The target is the putative pre-16S rRNA nuclease of Prochlorococcus marinus.

Target sequence: MKYSKPKSKSILSLDIGTKRIGLAYCDSLFITVNILPALRREKNKNEFKTIKSHIKKLNLTGFIVGLPLDDKGRMTSQAFDCKTYGEYLFNELKLPFSFVNEHSSTWESENRFGVKKDKSGLIDSLSAKVILEQWIQEGPELKELMGNKQI

Starting minibinder: QGESEREEQRAALRSLFRELERRHRRRKEKFRERLEEAERRIEERSESPDEDEDESEEAREEIRLIRERMRQFEREFRSLKRQYDEYMRAQ

Structure prediction before any mutation:
Amino acid sequence: MKYSKPKSKSILSLDIGTKRIGLAYCDSLFITVNILPALRREKNKNEFKTIKSHIKKLNLTGFIVGLPLDDKGRMTSQAFDCKTYGEYLFNELKLPFSFVNEHSSTWESENRFGVKKDKSGLIDSLSAKVILEQWIQEGPELKELMGNKQI
Amino acid sequence: QGESEREEQRAALRSLFRELERRHRRRKEKFRERLEEAERRIEERSESPDEDEDESEEAREEIRLIRERMRQFEREFRSLKRQYDEYMRAQ
Repeated sequence: MKYSKPKSKSILSLDIGTKRIGLAYCDSLFITVNILPALRREKNKNEFKTIKSHIKKLNLTGFIVGLPLDDKGRMTSQAFDCKTYGEYLFNELKLPFSFVNEHSSTWESENRFGVKKDKSGLIDSLSAKVILEQWIQEGPELKELMGNKQI
Repeated sequence: QGESEREEQRAALRSLFRELERRHRRRKEKFRERLEEAERRIEERSESPDEDEDESEEAREEIRLIRERMRQFEREFRSLKRQYDEYMRAQ
């Protein structure tokens, strides 16, 4: 059936920077994409408590992490950091997840030069919203836990 | 130096908000098409005498949910614009 209802999914998007993490989430119909306050990144990973709280309160069922690749699609040092963080978060949350390549966003290229002076975290969370909107259109499919093999 | 960096940041923020406006308009059109398609399917089902009443109620509930989310979608963008305007004024 071409128009059968999709299973309910509400997804958290993370834009992981060196000091802050931008956050956004979508509803289960993929219509709204709301920002959340950005988090400060802590050495002790205390921000995970807030991430887990959002997941519980908003009934989020998966997450995505932006990967800032270079112009040729290669990993940058920041992308390695994002990848490490995302894999650690997956081990903590055990939710379906995927990385989303940020190379394809002209807005993100321009935004990075302007965001250095932004201490509010608004631009960080707007970046997470853009990443999530991109994912809604293009994928990739989320990877699931070992008990539910990635197909 | 500070003034040049501030103006560069303002230009980046304007470019960001224009992109968000473009995305908002594109997504609004996609949701309108999705709603029209859901309404068409309800009309097709109501023309069938063997239609399952539970399936009809599920379809009507889906339309109500889409409409509610579209209103939230518009409210979210207005809230985002207010935050942007306040941020730009503070820069």

Every structure and outcome here is a computed prediction, untested by experiment.

Binder L16 rests against target W107 and L126, binder R23 forms a salt bridge with target E133, and binder R45 makes no steady contact. With L16A, R23I and R45I, would the complex be more or less stable?

Prediction: Much less stable, with no reliable placement of the binder. Shrinking a hydrophobic contact and removing a charge pair could both contribute. The start remains the running best.

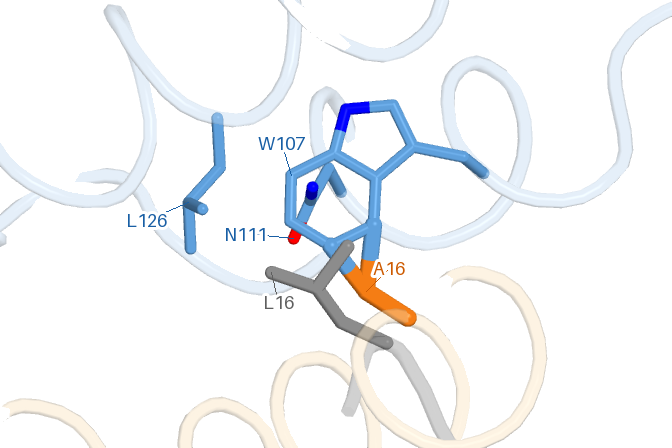
L16A near target W107, N111 and L126, with the old side chain gray, the new one orange and target residues blue. The close-ups each come from a single predicted structure, whose polar contacts are dashed; the text goes by what most predictions agree on, which may be fewer bonds.

Binder A12 grazes target E110 and G114, while binder R69 lies against target I31 and pairs with target D27. How should the A12R, R69W variant rank against the running best?

Prediction: Below it. The arginine only skims the target. The tryptophan meets target L29 and I31, but the salt bridge goes and binder I66 leaves target I31, losses that may outweigh the new packing here.

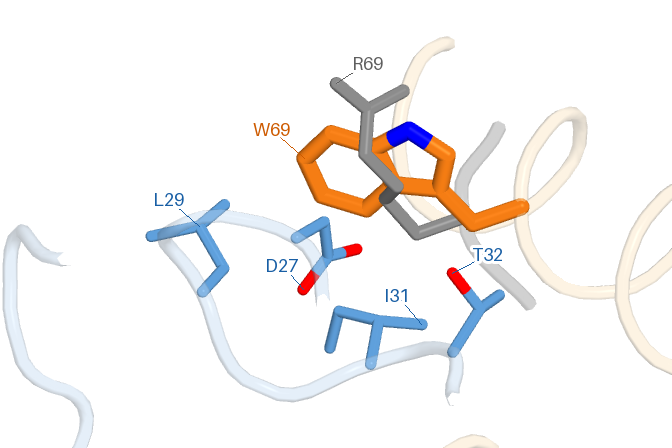
R69W near target D27, L29, I31 and T32.

Binder E8 has no steady partner, S15 brushes target W107, and binder R23 still pairs with target E133. Would E8R, S15Y and R23F be a gain or a loss for binding?

Prediction: A gain, and all three carry forward. The binder shifts, laying F23 against target E133, Q134 and Q137, and binder R26 gains a hydrogen bond to target Q137. The ring may suit the nonpolar stretches of these polar side chains, though its contribution is not isolated.

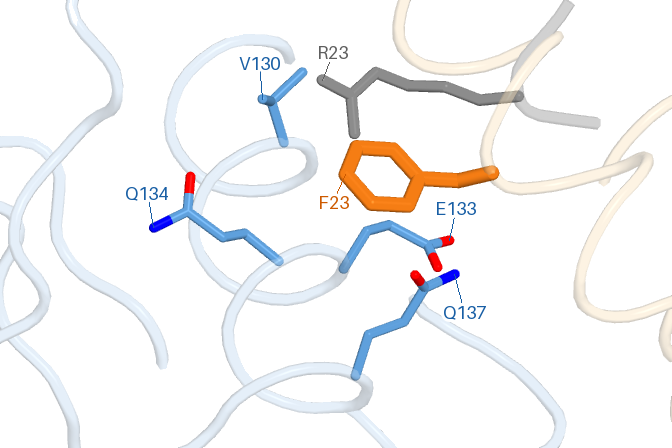
R23F near target V130, E133, Q134 and Q137.

Binder L13 now sits against target L122 and I123, binder E19 skims target V130, and binder E76 pairs with target K129. Would L13R, E19R and E76K make the complex more or less stable?

Prediction: Much less stable, with no convincing bound arrangement. Plausibly, arginine at 13 suits its hydrophobic neighbours poorly, while lysine at 76 turns attraction into repulsion.

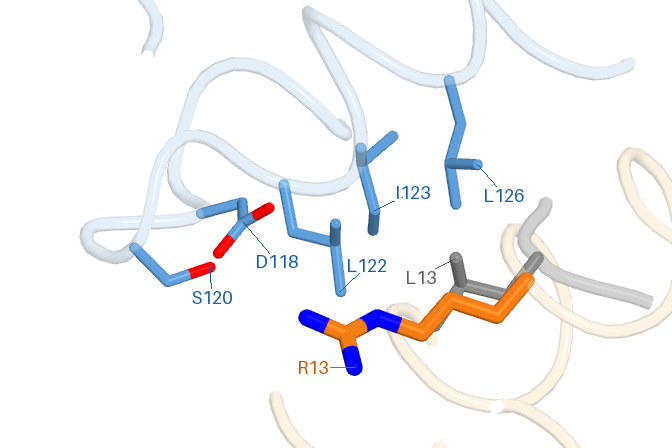
L13R near target L122, I123 and L126.

Binder R8 grazes target N111 and V115, E76 keeps its salt bridge, and binder L80 contacts target L126 and K129. Where should a variant with R8Y, E76D and L80Y rank?

Prediction: Below the running best. Binder Y8 reaches target W107, K117 and D118, and binder Y80 keeps leucine's partners. However, the shorter D76 loses the salt bridge, and binder Y87 lets go of target D118 and L122, which may cost more than the additions supply.

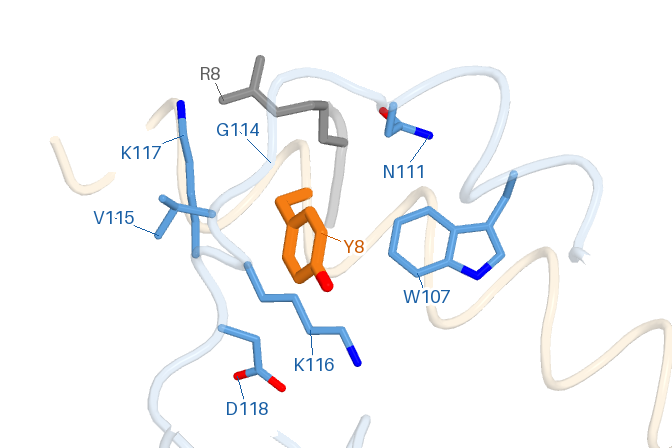
R8Y near target W107, K117 and D118.

Binder R69 leans on target I31, and binder E76 pairs with target K129. Would binding gain or lose from R69W and E76V?

Prediction: It gains, and both mutations are kept. Binder W69 covers target L29 and I31, while binder V76 trades the salt bridge for contact with target T32. Nonpolar packing seems to suit this region. R69W also appeared in a losing variant, so its value may depend on the accompanying mutations.

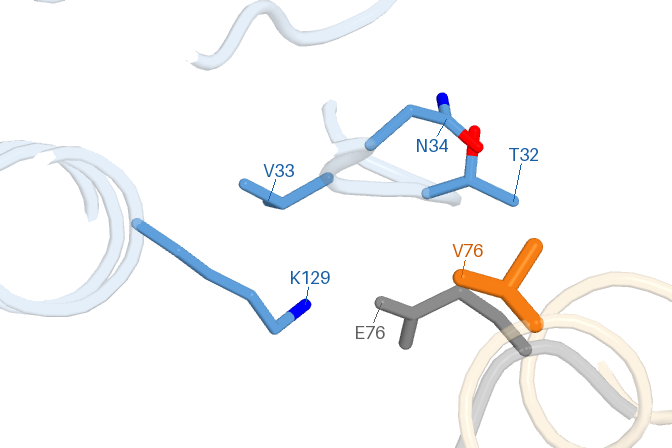
E76V near target T32, N34 and K129.

Binder A12 rests on target I123, while binder A59 and E62 have no steady partners. Would A12R, A59L and E62D raise or lower the stability of the complex?

Prediction: Lower it greatly, leaving no dependable pose. Arginine might crowd the space beside target I123 in this design, but there are no contacts to establish the cause.

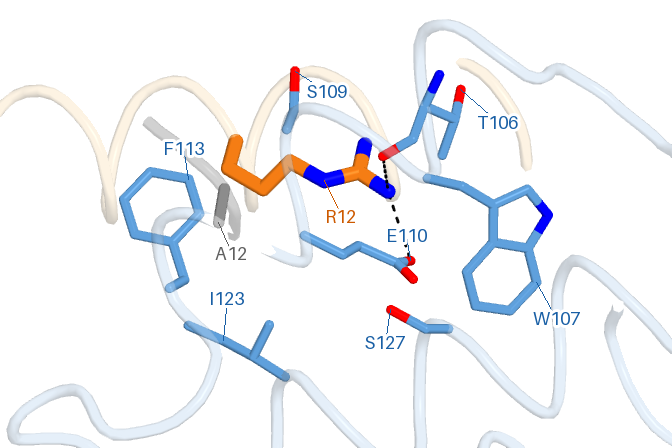
A12R near target W107, E110, F113 and I123.

Binder E5 touches target V115, binder L20 meets target L126, K129 and V130, and binder W69 covers target L29 and I31. How should the E5F, L20M, W69M variant rank?

Prediction: Far below the running best. The phenylalanine makes only glancing contact, binder M20 loses target V130, and binder M69 loses target L29. The flexible methionines may fit these patches less snugly.

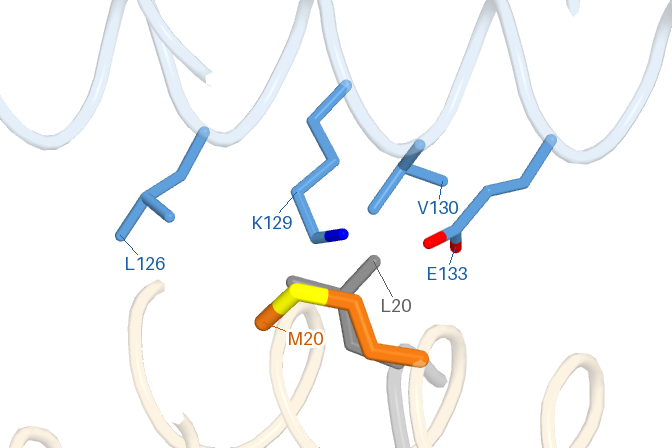
L20M near target L126, K129, V130 and E133.

Binder L13 contacts target L122 and I123, binder L20 contacts target L126, K129 and V130, and binder E62 has no steady partner. Are L13A, L20I and E62D a gain or a loss?

Prediction: A gain, giving a new running best. Binder A13 retains target I123, binder I20 keeps leucine's partners, and D62 brushes target M1. Binder E19, W69 and Y87 pick up target V130, Y3 and I123, respectively. A smaller residue at 13 and a reshaped one at 20 may together let the helices settle better.

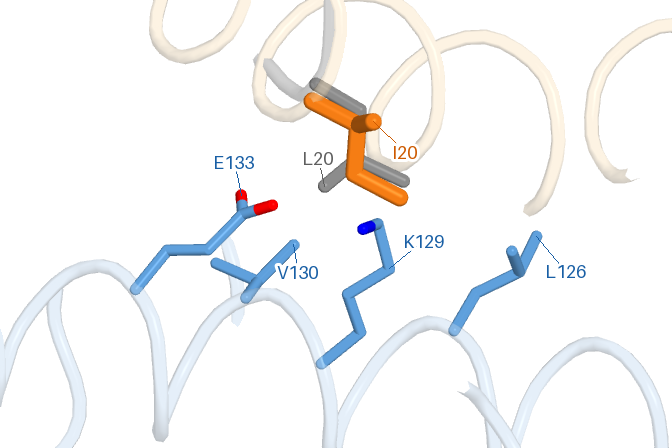
L20I near target L126, K129, V130 and E133.

Binder Q9 hydrogen-bonds to the backbone of target K117, binder A12 touches target I123, and binder E58 skims target M1 and K2. With Q9M, A12R and E58Q, is the complex more or less stable?

Prediction: About equally stable, so the running best stays. Methionine exchanges the hydrogen bond for packing against target V115, D118 and I123. Arginine pairs with target E108 but approaches the positive target R112, so benefits and costs may cancel.

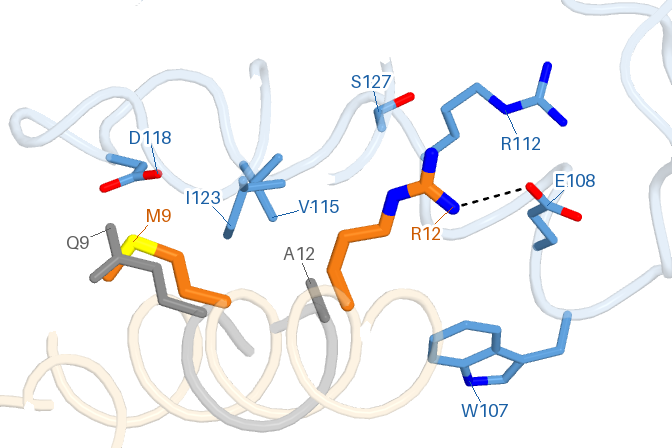
A12R and Q9M near target E108, R112, V115, D118 and I123.

Binder I20 lies on target L126, K129 and V130, binder F23 on target E133 and Q137, and binder V76 on target T32 and N34. Where does a variant with I20E, F23R and V76H rank?

Prediction: Far below the running best. Glutamate forms a salt bridge with target K129 but abandons L126 and V130 and nears the negative target E133. Arginine loses target Q137, while histidine hydrogen-bonds to target N34. The new polar bonds apparently cannot replace the lost packing.

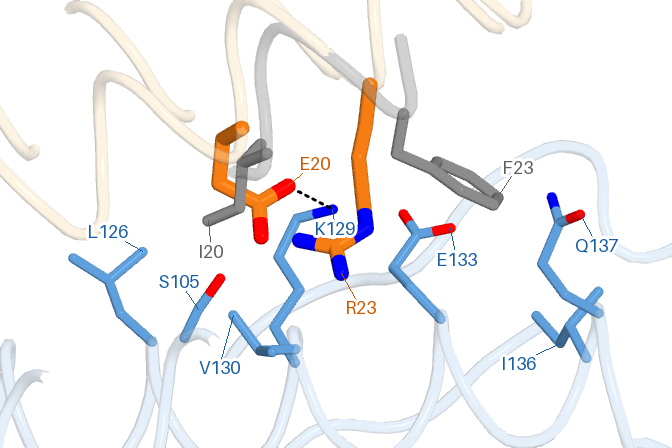
I20E and F23R near target L126, K129, V130, E133 and Q137.

Binder A12 touches target I123, while binder Y87 hydrogen-bonds to target D118 and rests against S120, L122 and I123. Would A12R with Y87W be a gain or a loss?

Prediction: Neither, and the pair is not kept. Tryptophan preserves much of tyrosine's role and adds a hydrogen bond to target S120, suggesting that either ring can serve. Arginine again meets both attraction from target E108 and repulsion from target R112.

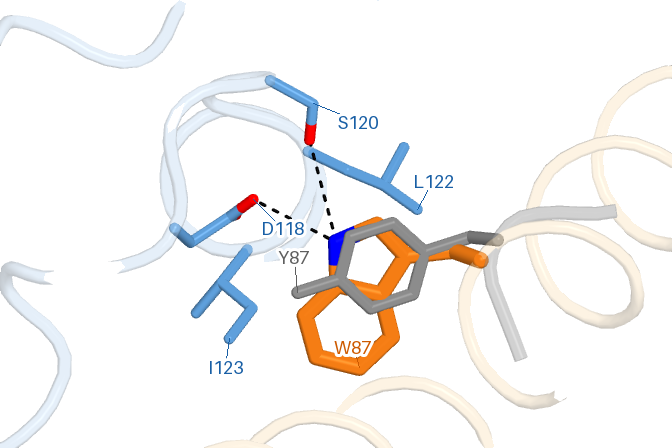
Y87W near target D118, S120, L122 and I123.

Binder A13 and Y87 both touch target I123, with the tyrosine also bonded to target D118. Would A13D and Y87R leave the complex more or less stable?

Prediction: Much less stable, and the binder's position becomes uncertain. Both mutations bring charge to the hydrophobic patch around target L122 and I123, where shedding water would probably be costly.

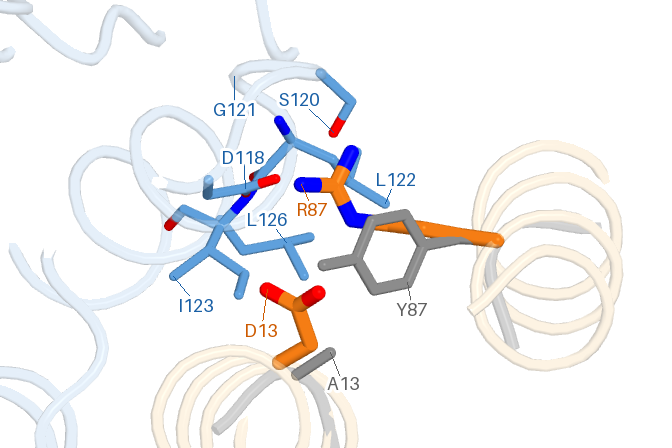
Y87R and A13D, laid onto the earlier design's pose, near target D118, L122 and I123.

Binder R27 hydrogen-bonds to the backbone of target F30, binder E58 grazes target M1 and K2, and binder Y87 bonds to target D118. How should the R27Y, E58K, Y87F variant rank?

Prediction: Far below the running best, without a trustworthy pose. Removing arginine's charged tip and tyrosine's hydroxyl may break anchoring hydrogen bonds, though the charge reversal at 58 could also matter.

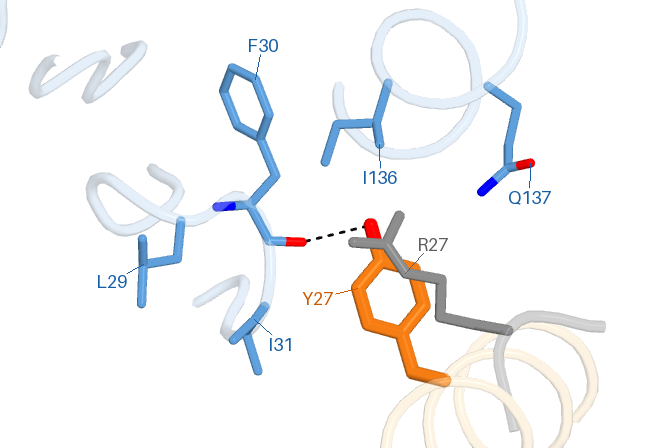
R27Y near target L29, F30, I31 and Q137.

Binder R8 skims target F113 to V115, binder Y15 hydrogen-bonds to target E108, and binder W69 contacts target Y3, L29 and I31. Would R8Y, Y15V and W69L help or hurt binding?

Prediction: Neither, so the running best stands. Binder Y8 stays peripheral, V15 meets target W107, and binder L69 holds only target I31. Binder F23 regains target Q134 and binder R27 pairs with target E133, perhaps offsetting the losses.

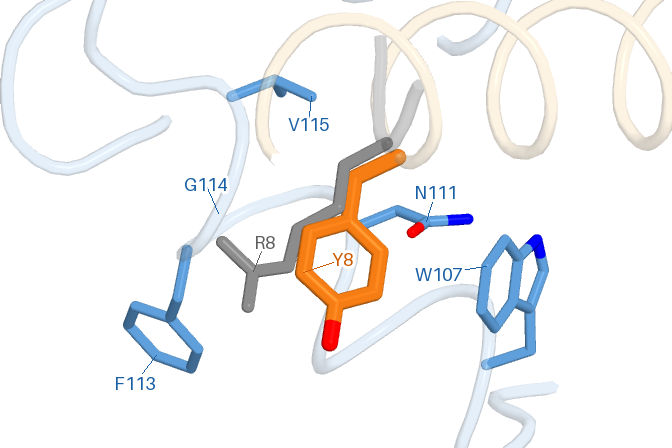
R8Y near target N111, F113, G114 and V115.

Binder A12 sits on target I123, and binder D62 brushes target M1. Would A12F and D62T make the complex more or less stable?

Prediction: Less stable. Phenylalanine finds no partner beyond target I123, threonine has no steady contact, and binder E19 leaves target V130. Binder F23 and R27 gain interactions, however, so the contacts do not clearly explain the decline.

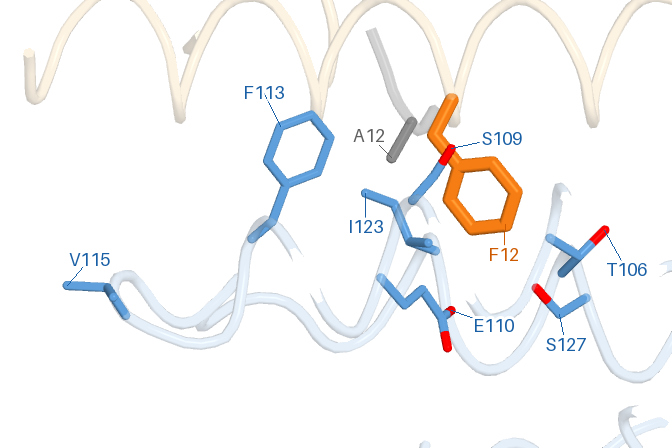
A12F near target F113, V115, I123 and S127.

Binder A12 touches target I123, binder F31 touches target I31, and binder L80 lies against target I35, L126 and K129. Where should the A12I, F31Y, L80W variant rank?

Prediction: Far below the running best, in a different pose. Isoleucine meets target V115, tyrosine hydrogen-bonds to target D27, and tryptophan bonds to the backbone of target I35 while leaving L126 and K129. The added bulk may force the binder out of its earlier fit.

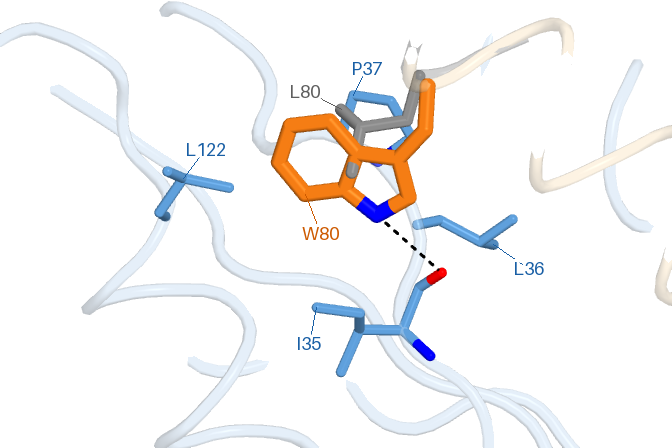
L80W near target I35, L36, P37 and L122, with the old binder laid onto the new pose.

The overall best design carries E8R, L13A, S15Y, L20I, R23F, E62D, R69W and E76V. It has a confidently modelled interface and is predicted to bind far better than the start.

Final sequence: QGESERERQRAAARYLFREIERFHRRRKEKFRERLEEAERRIEERSESPDEDEDESEEAREDIRLIREWMRQFERVFRSLKRQYDEYMRAQ

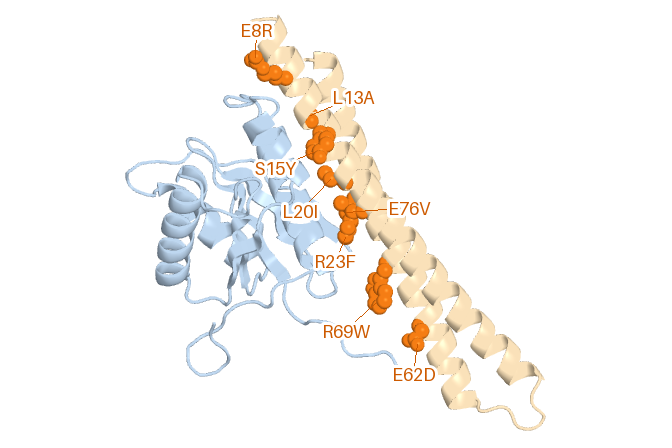
The final complex, with the target pale blue, the binder pale orange and side chains that differ from the start as orange spheres.

For this target, the predictions favor medium-sized hydrophobic side chains at binder positions 16, 20 and 80, gathered around target L126, and alanines at 12 and 13 beside target I123. They favor a binder with an aromatic F23 against target E133 and Q137, and with nonpolar F31, W69 and V76 along target L29 to N34, although leucine at 69 is tolerated in one combination.

Around this packing, they favor keeping the hydrogen bond from binder R27 to the backbone of target F30, and a ring at 87 that can donate one to target D118. They disfavor variants with charge at 13, 20 or 87, alanine at 16, or large rings at 80, while arginine at 12 is at best tolerated. Because the mutations come in groups, each of these preferences remains an inference.